# Nanobody replacements against Schistosoma phosphoserine phosphatase

The starting design is a 117-residue nanobody lying across two helices of Schistosoma phosphoserine phosphatase, possibly represented by just one domain.

Target: MFADWSNIKCVCLDVDSTVCEDEGLDEIAGFLGVTDKVKKITEEAMNGELDITKALEARLSIMNLNLKKLTDFLDNHPVRLTPGVENLVNQFKENGVDVYLVSGGLYPLVNRVAKLLNIPEENVYANKLIFNNEGNTDC

Starting nanobody: QVQLAESGGGLVQPGGSLRLSCSASGGDFDYIEMGWYRQAPGKQRELVASITSKSSGRTNYADSVKGRFTISRDNVEKRVYLEMNNLKPEDTAVYYCNADDLTRDYWGQGTQVTVSS

Structure prediction before any mutation:
Amino acid sequence: MFADWSNIKCVCLDVDSTVCEDEGLDEIAGFLGVTDKVKKITEEAMNGELDITKALEARLSIMNLNLKKLTDFLDNHPVRLTPGVENLVNQFKENGVDVYLVSGGLYPLVNRVAKLLNIPEENVYANKLIFNNEGNTDC
Amino acid sequence: QVQLAESGGGLVQPGGSLRLSCSASGGDFDYIEMGWYRQAPGKQRELVASITSKSSGRTNYADSVKGRFTISRDNVEKRVYLEMNNLKPEDTAVYYCNADDLTRDYWGQGTQVTVSS
């Protein structure tokens, strides 16, 4: 990668389509059979046509996620790291650079990437879901 | 809140075997991904093995332990195990049980494994 790491103390990496080959929420939408609706909202948010917070809320509403659905997805869809990204992260660490993952996606999707890259959970920033006693989302 | 307690660590000769156990209480164990991590002196904590929720039970292993270590879970007793065979001096570390309930990671206090002649 770059020639001189001596002045860099930390780096923040985005996850979807950067560290990973896939878009996490769109992959869940495919698993749940609501791909077109979720993709449309994602495109509107990326174009600035929809507020980011409202876009996340809309996508979560359409997917109607619960603990079982999310667990089933995670169990059946392994992480696909972008080729070369593991080596890049290791080079940062070897040079004393702290690596952070920052994402507008869901924490469980991001944290399992962090685990594969040996990035501690305190360096992971993403949206956390809160499940009620029945395993449904409250967010 | 999930609470974790490890046991089964100790001193063993190279080529020997140990079985680590971790009991979990609190939370909904069926949906929790479980794992074992280790940290040797002067090194970063690293993933050794993980096992997904009850419904799939898919396992993952660090390359350095593949074929020698086996992770398993007992969903009735709410325990996770790490069966360690053909142990090598480089396996010497504190081993930590991990639980991931999709909102955060929980950690045990660790159990020491020492492989030395």
């Amino acid at each position: 990668m770059f020639a001189d790491w001596s002045n860099i103390k930390c780096v923040c990496l985005d996850v979807d389509s950067t560290v990973c080959e896939d878009e996490g929420l769109d992959e869940i939408a495919g698993f749940l059979g609501v791909t077109d609706k979720v993709k449309k909202i994602t495109e509107e948010a990326m174009n600035g046509e929809l507020d980011i917070t409202k876009a996340l809320e809309a996508r979560l509403s359409i997917m109607n996620l619960n603990l079982k659905k999310l667990t089933d997805f995670l169990d059946n869809h392994p992480v696909r790291l972008t080729p070369g990204v593991e080596n890049l992260v290791n080079q940062f660490k070897e040079n004393g650079v702290d690596v952070y993952l920052v994402s507008g996606g869901l924490y469980p999707l991001v944290n399992r990437v962090a685990k594969l890259l040996n990035i501690p959970e305190e360096n992971v920033y993403a949206n956390k879901l809160i499940f009620n006693n029945e395993g449904n989302t409250d967010c | 809140q999930v609470q974790l307690a490890e046991s089964g660590g100790g001193l063993v000769q190279p080529g020997g075997s140990l079985r680590l156990s971790c009991s979990a209480s609190g939370g909904d164990f069926d949906y929790i991904e479980m794992g074992w991590y280790r940290q040797a002196p002067g090194k970063q904590r690293e993933l050794v093995a993980s096992i997904t929720s009850k419904s799939s039970g898919r396992t993952n292993y660090a390359d350095s332990v593949k074929g020698r270590f086996t992770i398993s879970r007992d969903n009735v007793e709410k325990r996770v195990y790490l069966e360690m065979n053909n142990l090598k001096p480089e396996d010497t570390a504190v081993y930590y049980c991990n639980a991931d309930d999709l909102t955060r990671d929980y950690w045990g206090q660790g159990t020491q494994v020492t492989v030395s002649s």

The nanobody's CDR1 and CDR2 meet the target helix running from L67 to N76, while CDR3 bridges over to the helix carrying P108, N111 and K115. Numbering is sequential along each chain, not an antibody scheme. All structures and changes in binding here are predictions, not measurements. Each candidate is built on, and compared with, the best design so far, called the template.

## CDR1 and CDR2 along the D75 helix

The first candidate is Y31Q in CDR1, where the tyrosine rests against the target's L67, K68 and T71. The predicted effect is negative, and no reliable pose emerges. Glutamine probably cannot replace the broad ring face covering these side chains.

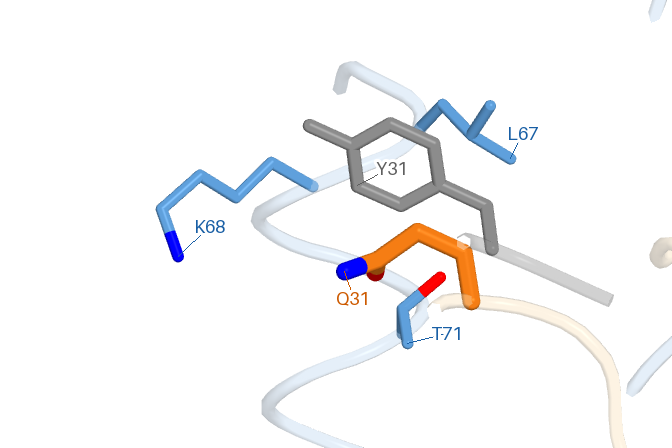
Y31Q beside target L67, K68 and T71, with the old side chain gray, the new one orange and target residues blue. Dashes in these pictures mark polar contacts in a single prediction; the description keeps to bonds found in a majority of the models.

S53G removes a CDR2 hydroxyl that hydrogen-bonds to the target's D75. This has a negative predicted effect, with the placement uncertain. Glycine has no side chain to offer the carboxylate and may also loosen the loop.

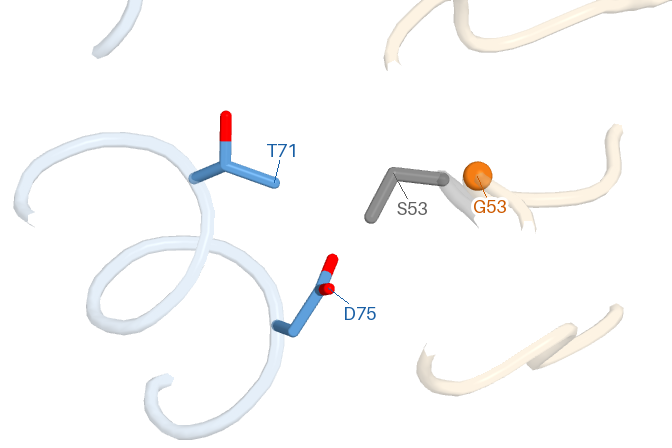
S53G near target T71 and D75.

Y31W/R58L changes both the ring on the target's L67, K68 and T71 and a CDR2 arginine bonded to the backbone of D75. Together they have a negative predicted effect and give no dependable pose. Tryptophan may be too bulky, or the arginine's bond may be missed, but the two cannot be separated.

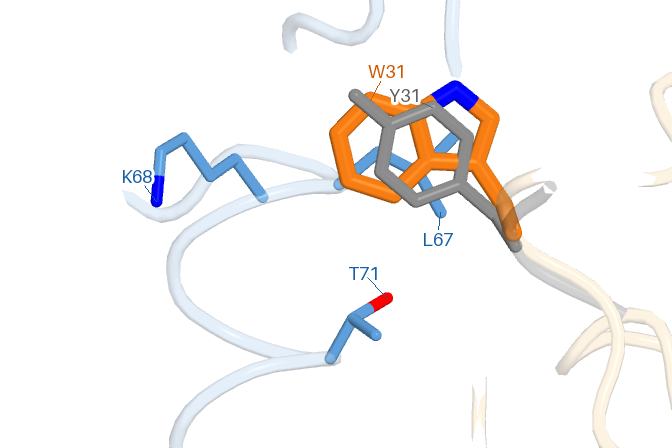
Y31W, from Y31W/R58L, with target L67, K68 and T71.

## CDR3 around K115

D105K reverses a CDR3 charge. The aspartate forms a salt bridge with the target's K115, hydrogen-bonds to N111, and touches the like-charged E121, bonding to it through the backbone. The predicted effect is negative, without a trustworthy pose. Any attraction to E121 seems outweighed by putting one lysine beside another.

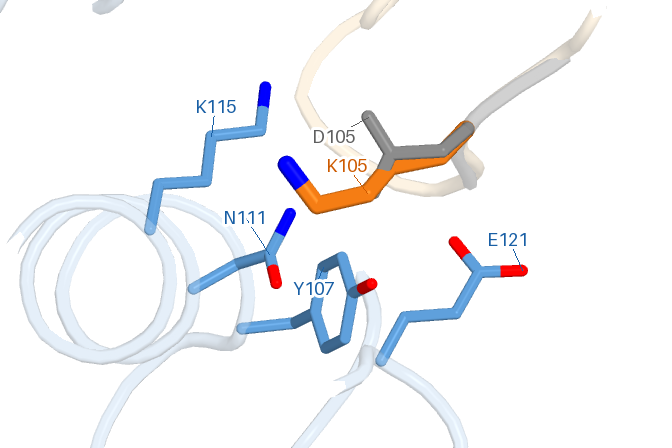
D105K laid onto the template's pose, with target Y107, N111, K115 and E121.

D100E lengthens the other CDR3 aspartate paired with the target's K115. Here too the predicted effect is negative and the pose unresolved. Keeping the charge is evidently not enough, and the extra methylene may misplace the carboxylate.

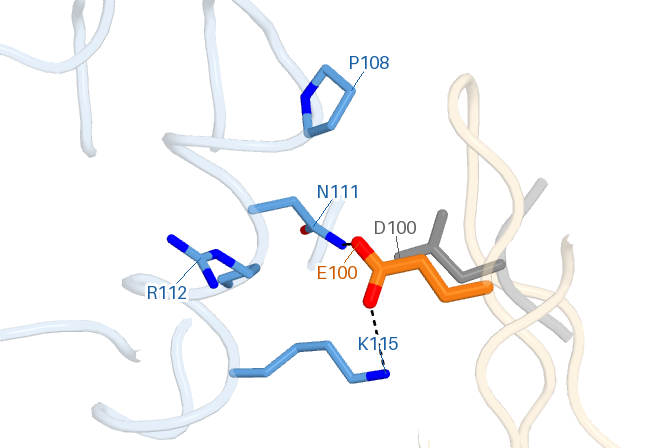
D100E among target P108, N111, R112 and K115.

## CDR2 around D75

S53K swaps the serine bonded to the target's D75 for a lysine. The predicted effect is negative, and the nanobody finds no convincing position. Despite the complementary charge, both results at position 53 suggest that a short hydrogen-bond donor fits best.

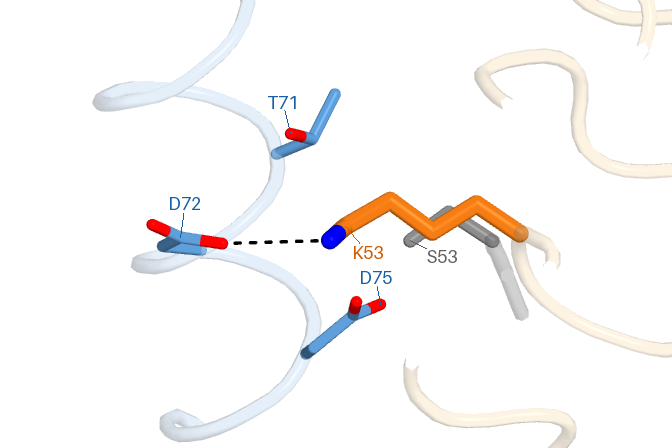
S53K with target T71, D72 and D75.

T52N/D100G alters a CDR2 threonine lying against the target's D75 and the aspartate paired with K115. The pair gives a negative predicted effect and no reliable pose. Disturbed packing, the missing salt bridge or a floppier CDR3 could each contribute.

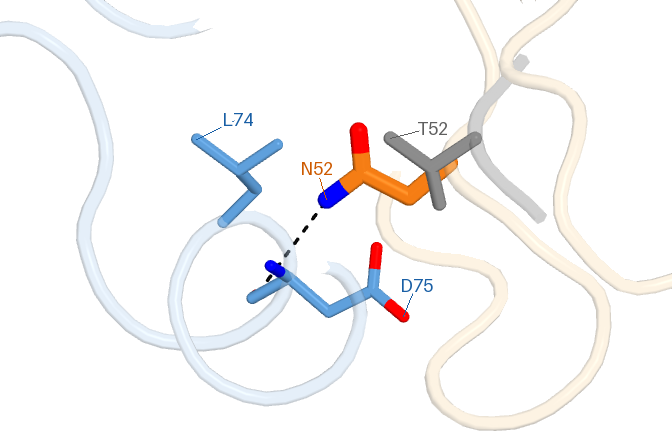
T52N, from T52N/D100G, beside target L74 and D75.

S56T adds a methyl to another CDR2 serine, which touches and hydrogen-bonds to the target's D75. The predicted effect is neutral. Threonine keeps both interactions, so the methyl apparently adds little, and the template retains serine.

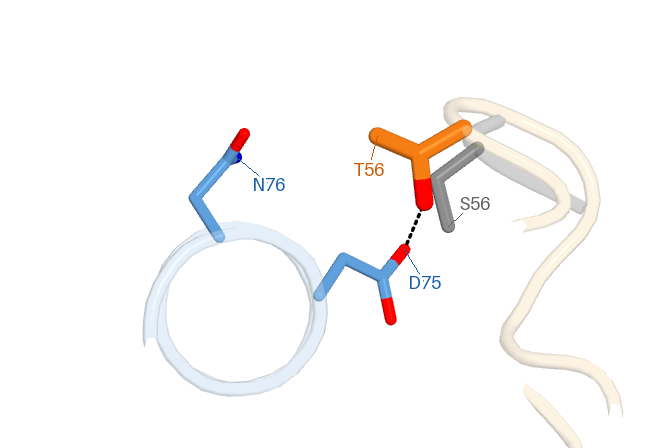
S56T next to target D75 and N76.

## CDR3 between the helices

L102Y replaces a CDR3 leucine nestled among the target's L67, L70, L74 and P108. The predicted effect is positive, and this candidate becomes the template. Tyrosine contacts L70, T71, L74 and P108, while the nanobody's R58 gains backbone hydrogen bonds at L74 and D75 and contact with P78. The ring may suit this largely nonpolar patch, though some benefit could come from CDR2 settling differently.

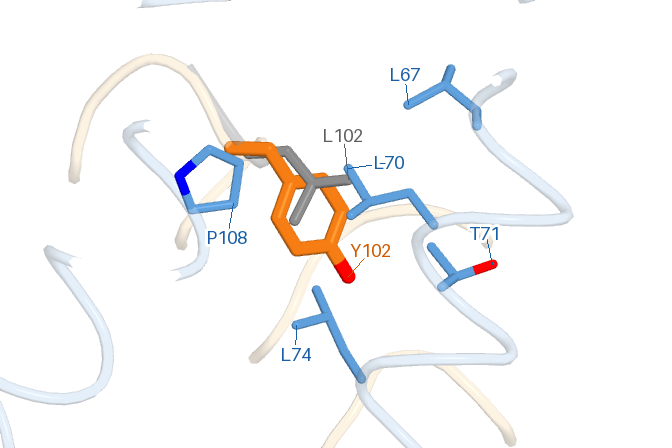
L102Y among target L67, L70, T71, L74 and P108.

D100F exchanges the aspartate that touches and pairs with the target's K115 for an aromatic ring. The predicted effect is positive, so F100 joins Y102 in the template. Phenylalanine lies against the target's Y107, P108 and N111, and K115 finds new partners in the nanobody's framework Y37 and CDR3 N98. Elsewhere, the nanobody's R58 loses its bond to L74 but escapes the like charge of R112, and its T103 loses a backbone bond to K128. Covering the tyrosine and proline plausibly repays the lost salt bridge.

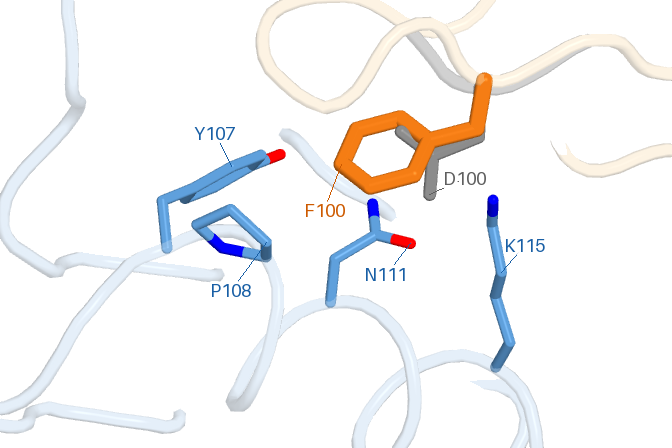
D100F with target Y107, P108, N111 and K115.

F100S puts a small polar residue where the ring meets the target's Y107, P108 and N111. The predicted effect is strongly negative, with no credible pose. Serine offers neither the ring's surface nor the original charge, which likely explains the size of the drop.

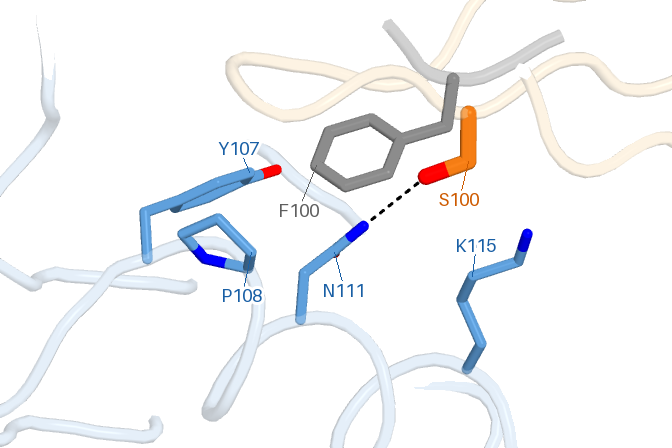
F100S facing target Y107, P108, N111 and K115.

## The P78 loop and the L70 patch

R58I/Y102Q changes two sites. The CDR2 arginine bonds to the target's D75 backbone and touches P78, while the CDR3 tyrosine now covers L67, L70, T71, L74 and P108. The combined predicted effect is positive, and both replacements enter the template.

I58 lies along the target's D75, N76, H77 and P78, and Q102 keeps L67, L70 and T71. The nanobody's S53 gains side-chain and backbone bonds to D75, and its framework N60 reaches L116. A compact, branched side chain may fit the end of the helix better than arginine, but neither replacement can be credited alone. Position 102 clearly does not require a ring.

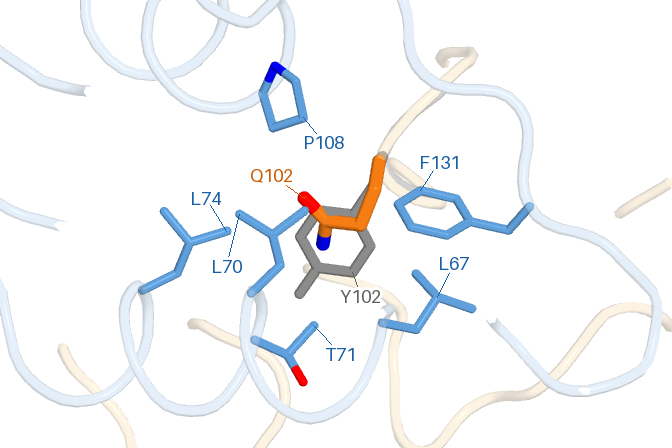
Y102Q, from R58I/Y102Q, with target L67, L70, T71, L74, P108 and F131.

## The face from Y107 to K115

N98D puts a charge on the CDR3 asparagine that hydrogen-bonds to the target's K115. The predicted effect is negligible, so N98 stays. A salt bridge does form, but the cost of stripping water from the charge may cancel its benefit.

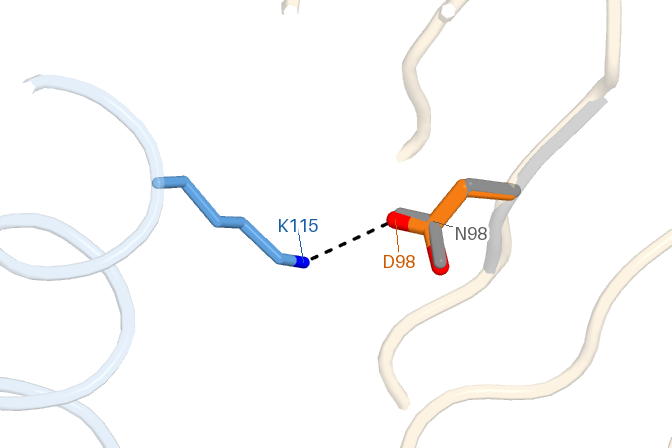
N98D beside target K115.

F100A trims the ring on the target's Y107, P108 and N111 to a methyl. This comes out negative in predicted effect. Alanine only grazes N111 and K115. The nanobody's Q102 trades L70 and T71 for F131, and its T103 moves from L129 to K128, suggesting that the ring both fills space and positions CDR3. The contacts do not explain why alanine costs less than serine.

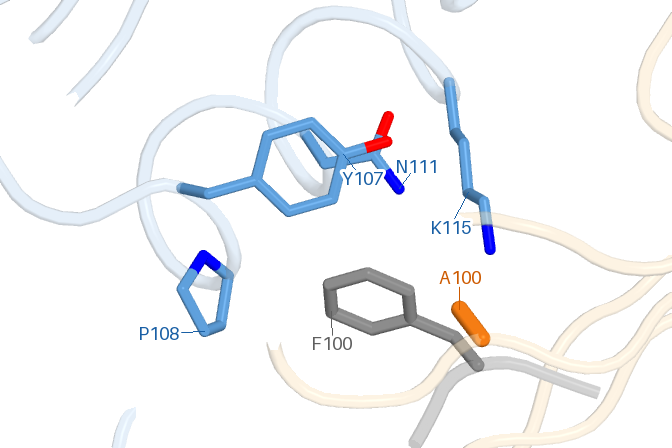
F100A with target Y107, P108, N111 and K115.

I58R/F100D restores two starting residues, replacing the isoleucine along the target's D75 to P78 and the ring on Y107, P108 and N111. The predicted effect is sharply negative, and the pose is uncertain. Losing the ring is a plausible cause given the other results at position 100, although the arginine's share is unknown.

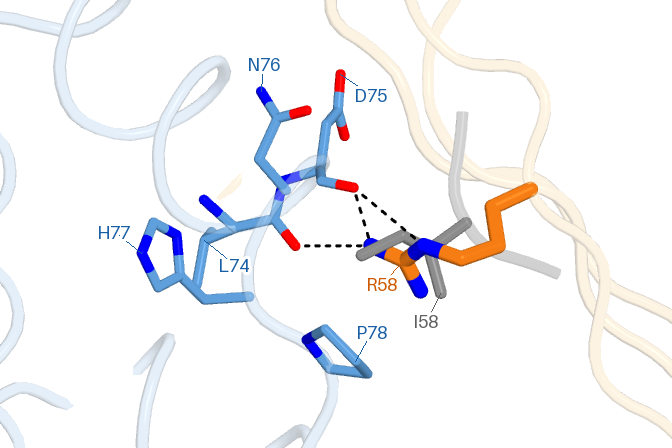
I58R, from I58R/F100D, along target L74, D75, N76, H77 and P78.

## CDR1 and the base of CDR3

Y31S/D105V replaces the tyrosine on the target's L67, K68 and T71, along with the aspartate that binds N111 and K115 near E121. A large negative effect is predicted, with no settled pose. Serine covers little surface and valine's side chain makes no polar bonds, so either or both may be responsible.

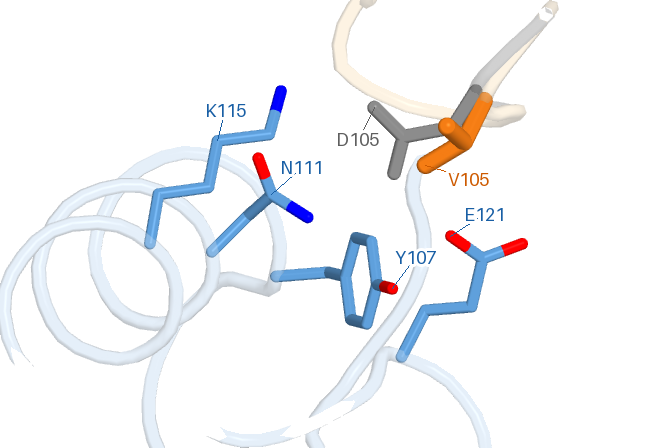
D105V, from Y31S/D105V, laid onto the template's pose with target Y107, N111, K115 and E121.

Y31N changes only the tyrosine against the target's L67, K68 and T71. Its predicted effect is strongly negative. Asparagine reaches just T71, and the nanobody's T103 loses its bond to the L129 backbone. As with glutamine, an amide seems a poor substitute for the ring.

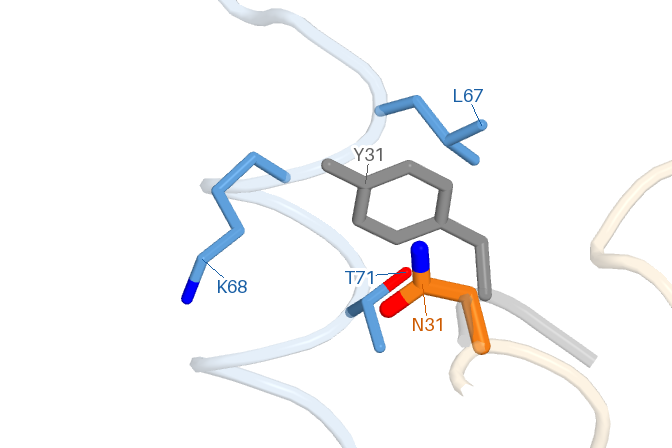
Y31N beside target L67, K68 and T71.

## The whole interface

The best design overall carries R58I/D100F/L102Q. Its predicted binding is far better than the start's, and the modelled interface is moderately confident.

Final nanobody: QVQLAESGGGLVQPGGSLRLSCSASGGDFDYIEMGWYRQAPGKQRELVASITSKSSGITNYADSVKGRFTISRDNVEKRVYLEMNNLKPEDTAVYYCNAFDQTRDYWGQGTQVTVSS

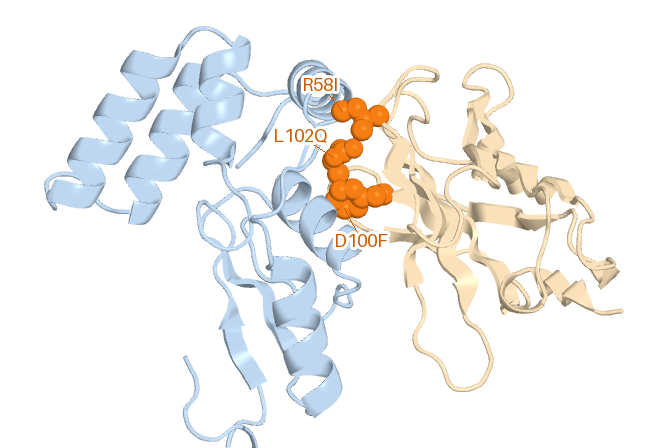
The final complex, with the target pale blue, the nanobody pale orange and side chains that differ from the start as orange spheres.

The predictions favor aromatic cover at two places: the nanobody's Y31 on the target's L67, K68 and T71, and its F100 on Y107, P108 and N111. Around the target's D75 they favor short hydroxyl side chains, with serine at nanobody position 53 and serine or threonine at 56. I58 against the start of the P78 loop and Q102 on the L70 patch are supported only as a pair.

For the target's K115, the favored partners are the nanobody's D105 and either asparagine or aspartate at 98, with Y37 alongside. The predictions argue against small or amide side chains at 31, glycine or lysine at 53, small or acidic residues in place of F100, and a positive charge at 105.